Q: The target, a SnoaL-like domain-containing protein from Flavobacteriaceae, ends in a phenylalanine that lies right in the site facing a 63-residue minibinder.

Target: MTTQEVADKLVSLCREGKYPEAYGLYANDAVSIEMPGVPNEVTEGLDNILKGFEQWASMIEESHGGTVGDPVVAGNHFVVPMTSDVTFKDGRRVNMEELSMYQVEGGKIKKASFHYDPTTMF

Starting binder: MLTKKEEQIKKAEEMMKAKGKSDEIVKEAVKILREMEYDETGPSPYLLMIFREALREAQKRLQ

Co-folded model of the target and the binder:
Amino acid sequence: MTTQEVADKLVSLCREGKYPEAYGLYANDAVSIEMPGVPNEVTEGLDNILKGFEQWASMIEESHGGTVGDPVVAGNHFVVPMTSDVTFKDGRRVNMEELSMYQVEGGKIKKASFHYDPTTMF
Amino acid sequence: MLTKKEEQIKKAEEMMKAKGKSDEIVKEAVKILREMEYDETGPSPYLLMIFREALREAQKRLQ
Repeated sequence: MTTQEVADKLVSLCREGKYPEAYGLYANDAVSIEMPGVPNEVTEGLDNILKGFEQWASMIEESHGGTVGDPVVAGNHFVVPMTSDVTFKDGRRVNMEELSMYQVEGGKIKKASFHYDPTTMF
Repeated sequence: MLTKKEEQIKKAEEMMKAKGKSDEIVKEAVKILREMEYDETGPSPYLLMIFREALREAQKRLQ
């Protein structure tokens, strides 16, 4: 798969809410990176990335919606703007707005990085 | 080895200091984090919200 094909497939799956299937686009040794200095900044390996997603999903009481924007592709990278608004089972609510950036190698996502302003939390 | 919660508190302290929060505010926020009940297995966006809650409460107490 080309970088554009990976991007289009990821966005299609995410828009359909097929998040576990979207992880099928990841290499087994993929790395996930949050903003510098945040807790759990780096997650190595697809198994660990999936565990993080499963934990996220298990904590959700209610989804208030979200968006998956059109991908922007440059070389072996693409960026997708995404939003998510969820209430967790403990009653706490997170409204995330981020740019999800992906590096593609050999037709698979090797690196995912998520860009948001953590300082608005402080 | 630190517990998961202590690792999170250490990270929160480092972030607050890096943002220039006073030692007094950071110390109070750390105290509040130790008192809080939250899901320690939560992903980064959730944990950052927890840190913000503690910092905001610390700032309110010290006004």

How do they meet?

A: Every structure and outcome here comes from computational prediction, not measurement. That phenylalanine, F122, lies against binder M15 and M16 in helix 1 and F51 and L55 in helix 3. Binder K11, L47 and F51 touch P39 in a target loop, while helix 3 also reaches target M59, F88, D90 and R92.

Q: What happens with S44A and R56T, both in helix 3?

A: The variant outperforms the start in silico and becomes the parent, the design on which further substitutions are made. Binder S44 hydrogen-bonds to the backbone of target P39; alanine gives that up, stays against target E34 and adds V38. Binder R56 has no steady partner, whereas threonine hydrogen-bonds to target D90. Binder K19 and K21 also pick up target F122, though some packing elsewhere is lost. Neither substitution can be credited alone.

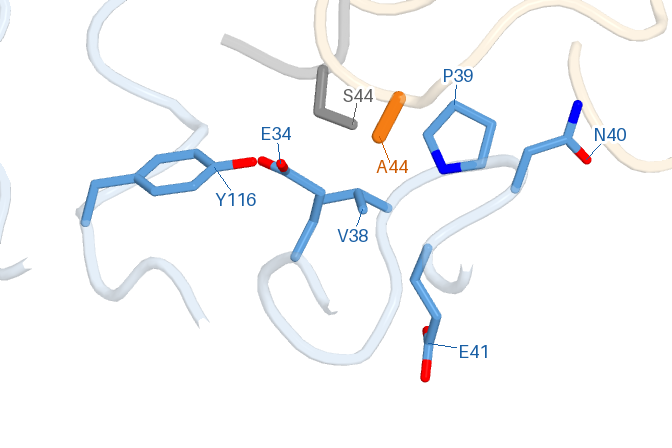
Binder S44A beside target E34, V38 and P39, with the old side chain gray, the new one orange and target residues blue. Throughout, dashed lines are the polar contacts of just the one model drawn; a bond that most other predictions lack is treated as absent in the text.

Q: And Q59D, farther along that helix?

A: It is predicted to be neutral, so the parent stays. The glutamine only grazes target R92, and the shorter aspartate finds no lasting partner despite its complementary charge.

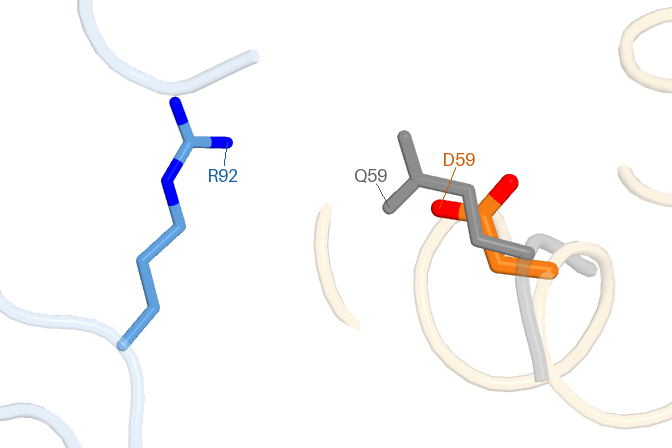
Binder Q59D with target R92.

Q: How about L47F with L55E, also in helix 3?

A: The pair is predicted to be strongly deleterious and is dropped. In the parent, L47 rests on target P39 and N40, and L55 on target F122. The variant cannot be placed reliably on the target, so no new contacts explain the loss.

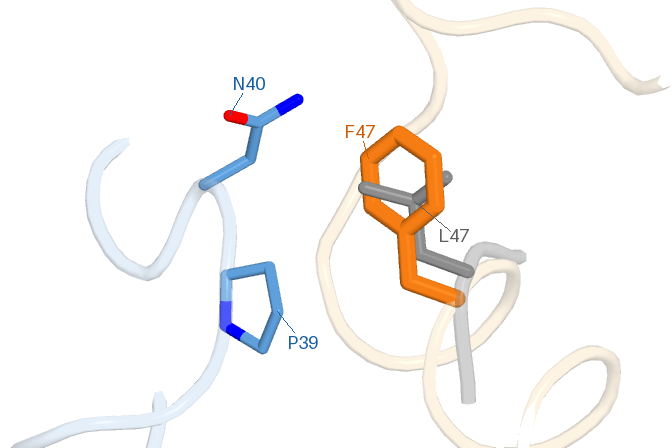
Binder L47F with target P39 and N40.

Q: What if L55E comes with R52E instead?

A: The predicted effect is negligible, and the parent is kept. Binder R52 forms a salt bridge with target D90 but sits near the like-charged R92; glutamate trades both for contact with target F122. Binder E55 leaves F122, as do M15, M16 and K19, while P45 and L48 reach it. Since L55E is tolerated here, L47F may be the trouble in the previous pair, although R52E could be compensating.

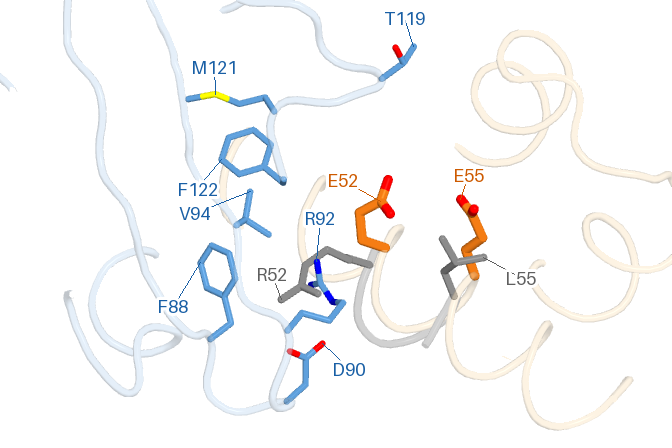
Binder R52E and L55E with target D90, R92, M121 and F122.

Q: What does Y46L do, early in helix 3?

A: It is predicted to weaken binding and is not kept. Leucine touches target Q55 and M59 just as tyrosine does, so those contacts do not explain it. Binder E53 now lies near target D90, a possible source of repulsion.

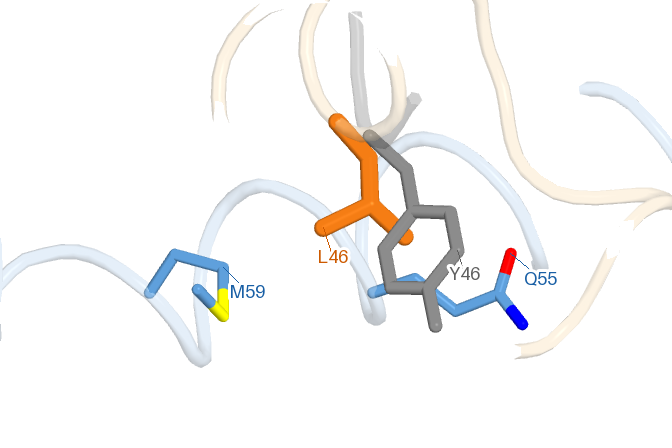
Binder Y46L with target Q55 and M59.

Q: And M15L, in helix 1?

A: It is computed to be favorable and joins the parent. Both side chains lie against target P118 and F122, but now binder L48 also reaches F122, and binder I50 meets target M59. The branched, less flexible leucine may seat the helices better.

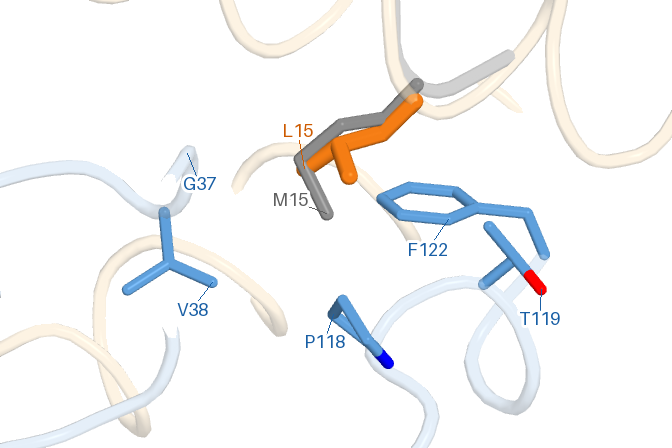
Binder M15L with target P118 and F122.

Q: How does A44R fare?

A: It underperforms in silico, so alanine stays. Arginine keeps target E34 and V38, adding a salt bridge to E34, contact with P39 and a hydrogen bond to the N40 backbone. However, binder K11 loses target P39, and binder K21 loses target F122. Accommodating the long side chain seems to cost more elsewhere than it earns locally.

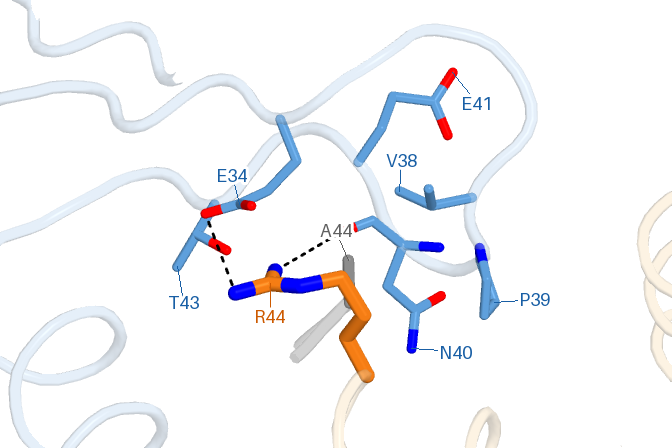
Binder A44R with target E34, V38, P39 and N40.

Q: What about K19N in helix 1 together with T56Y?

A: The predicted effect is negative, and neither is kept. Asparagine retains the lysine's contacts with target T119 and F122. Tyrosine leans on target R92 instead of hydrogen-bonding to D90, and binder I50 leaves target M59. The lost hydrogen bond is a plausible cause, but the substitutions cannot be separated.

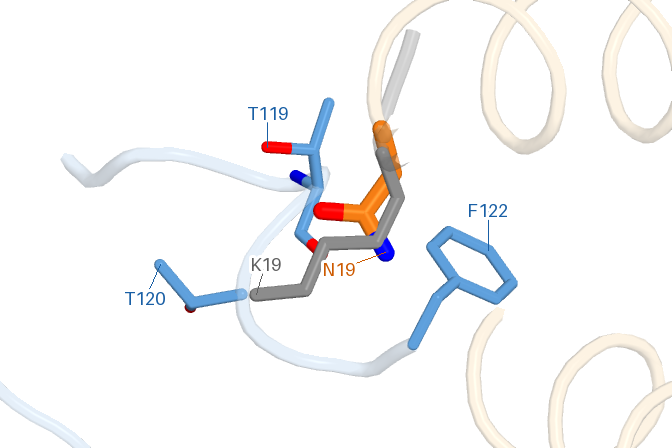
Binder K19N with target T119, T120 and F122.

Q: And K21R, in the loop after helix 1, with Y46V?

A: The pair is predicted to be beneficial, and both carry forward. Arginine preserves the hydrogen bond to the backbone of target F122, though it no longer lies against that residue. Valine keeps target Q55 and M59 and adds W56, so its compact shape may fit where leucine does not, but the gain could come from either substitution. Binder R52 loses its salt bridge to target D90. Binder E53 again approaches D90, which makes that repulsion a doubtful explanation for Y46L.

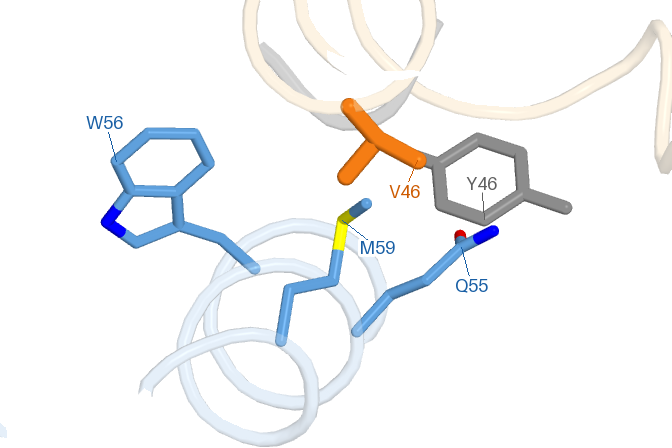
Binder Y46V with target Q55, W56 and M59.

Q: What comes of L48M, in helix 3?

A: It performs about like the parent in silico and is not adopted. Methionine keeps the leucine's contacts with target V38, P39 and F122 and extends to P118. Binder R52 regains its salt bridge, but V46 loses target W56, so the changes may cancel.

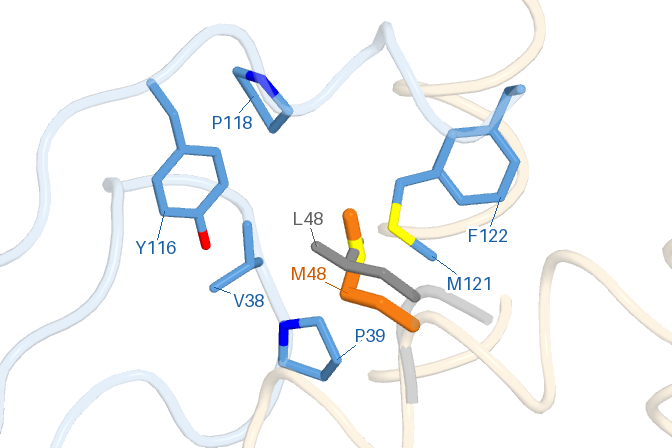
Binder L48M with target V38, P39, P118 and F122.

Q: And L15F?

A: It is computed to be unfavorable, so leucine remains. The ring holds target P118 and F122 and adds V38, but binder K11 loses its hydrogen bond to the V38 backbone and its salt bridge to target E41. Binder T56 also loses a hydrogen bond to target R92. The extra bulk probably displaces these polar contacts.

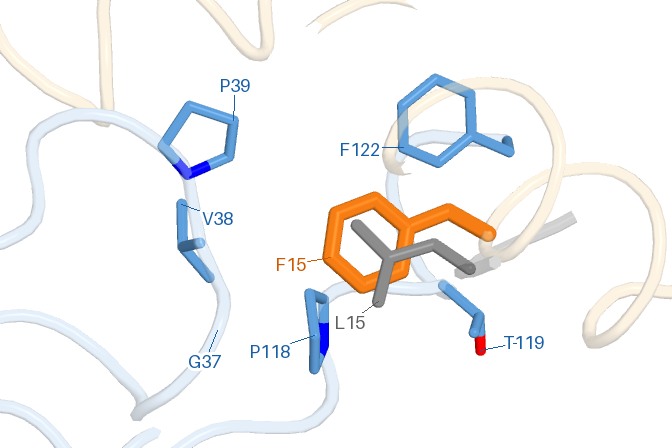
Binder L15F with target V38, P118 and F122.

Q: What does M49V do, in helix 3?

A: It is predicted to strengthen binding and enters the parent. Methionine touches target M59, F88 and R92; valine keeps the first two and exchanges the charged R92 for M121. That nonpolar setting plausibly suits a short hydrophobic side chain. Binder E53 also no longer sits near target D90.

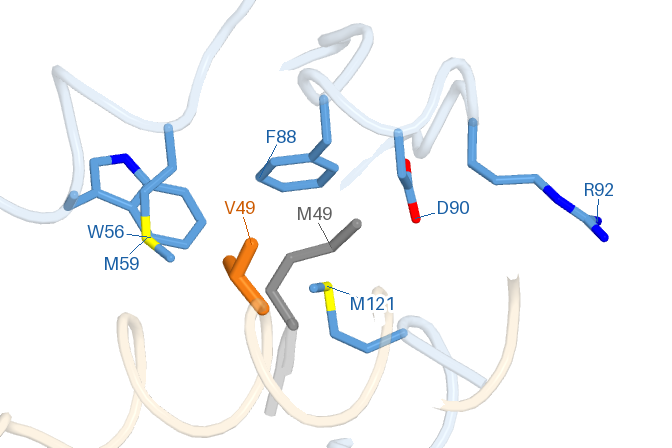
Binder M49V with target M59, F88, R92 and M121.

Q: How about Q8R and M16L, both in helix 1?

A: Together they underperform in silico and are set aside. Arginine keeps the glutamine's contact with target P39 and adds a hydrogen bond to N40, while leucine touches target F122 as methionine does. The contacts offer no reason for the decline.

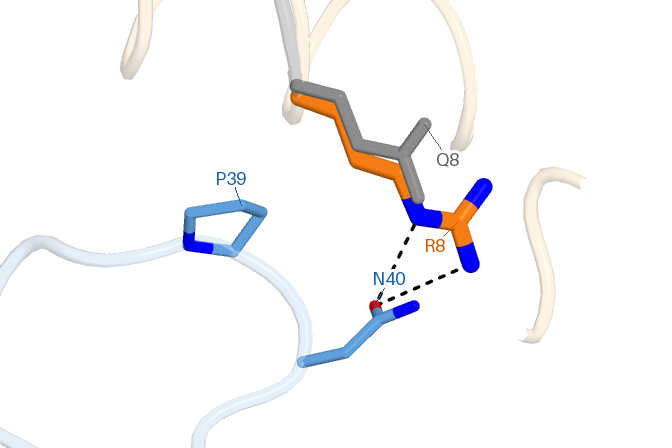
Binder Q8R with target P39 and N40.

Q: What does L48M do now that the parent carries V49?

A: It is again predicted to be neutral, and leucine stays. In this parent L48 touches only target F122, while methionine also reaches V38, P39, P118 and M121. Touching more of the target need not improve a design.

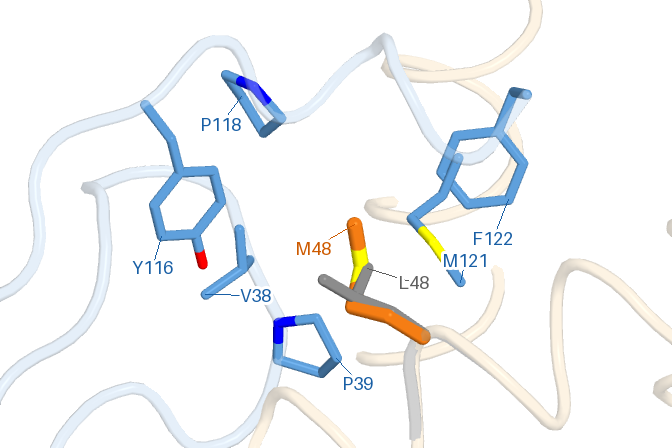
Binder L48M with target V38, P39, P118, M121 and F122.

Q: And M16W with L48V?

A: This variant is predicted to weaken binding greatly and is discarded. Both positions still touch target F122, and valine adds M121. Yet binder K11 and A44 lose their hold on target V38, and binder V49 loses M121. Enlarging one side chain beside F122 while shrinking another may shift the binder, though neither can be blamed alone.

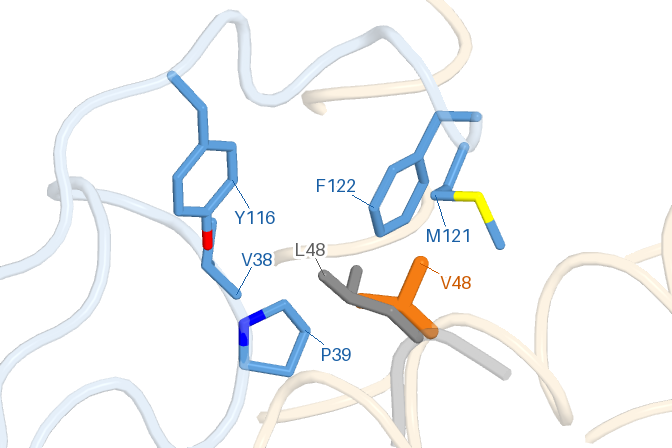
Binder L48V with target V38, M121 and F122.

Q: What about T41N, in the loop before helix 3, with L48M?

A: The computed outcome is essentially unchanged, so the parent stands. Threonine and asparagine both merely brush target N40. Methionine again spreads from target F122 to V38, P39, P118 and M121, while binder P43, V46 and V49 lose target G52, W56 and M121 respectively, perhaps offsetting any gain.

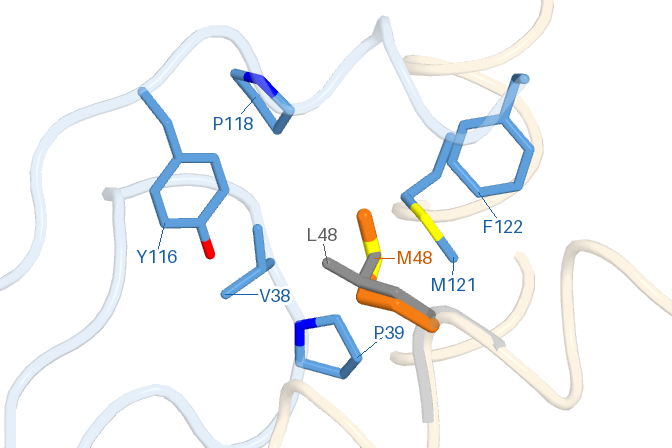
Binder L48M amid target V38, P39, P118, M121 and F122.

Q: Which design comes out best overall?

A: The one carrying M15L, K21R, S44A, Y46V, M49V and R56T. It far outperforms the start in silico, and its interface is predicted with confidence.

Final binder: MLTKKEEQIKKAEELMKAKGRSDEIVKEAVKILREMEYDETGPAPVLLVIFREALTEAQKRLQ

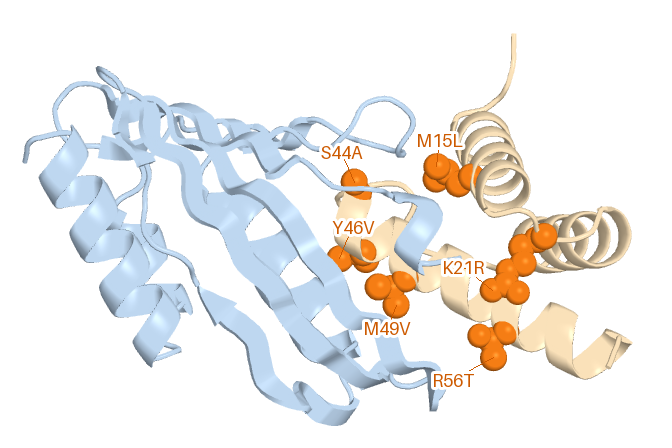
The whole final complex, with the target pale blue, the binder pale orange and side chains that differ from the start as orange spheres.

Q: So what does this target want from a binder?

A: The predictions favor a hydrophobic cradle for target F122, built from binder L15, M16, L48, F51 and L55, with K19 alongside and R21 hydrogen-bonding to the F122 backbone. Leucine is preferred to methionine or phenylalanine at binder position 15, while position 48 accepts leucine or methionine.

At the target's V38 to N40 loop, the favored design covers P39 with binder Q8, K11, L47 and F51, and hydrogen-bonds to N40 through the backbone of binder E40, G42 and a small A44. Compact valines at binder 46 and 49 face target W56, M59, F88 and M121. Polar binder residues R52, T56 and Q59 meet the charged edge formed by target D90 and R92.

The predictions disfavor phenylalanine at binder 15, arginine at 44 and leucine at 46, along with the pairs K19N with T56Y and Q8R with M16L. They most strongly disfavor L47F with L55E and M16W with L48V. Broadly, they favor modest side chains that preserve the surrounding contacts over larger ones that add contacts at their neighbors' expense.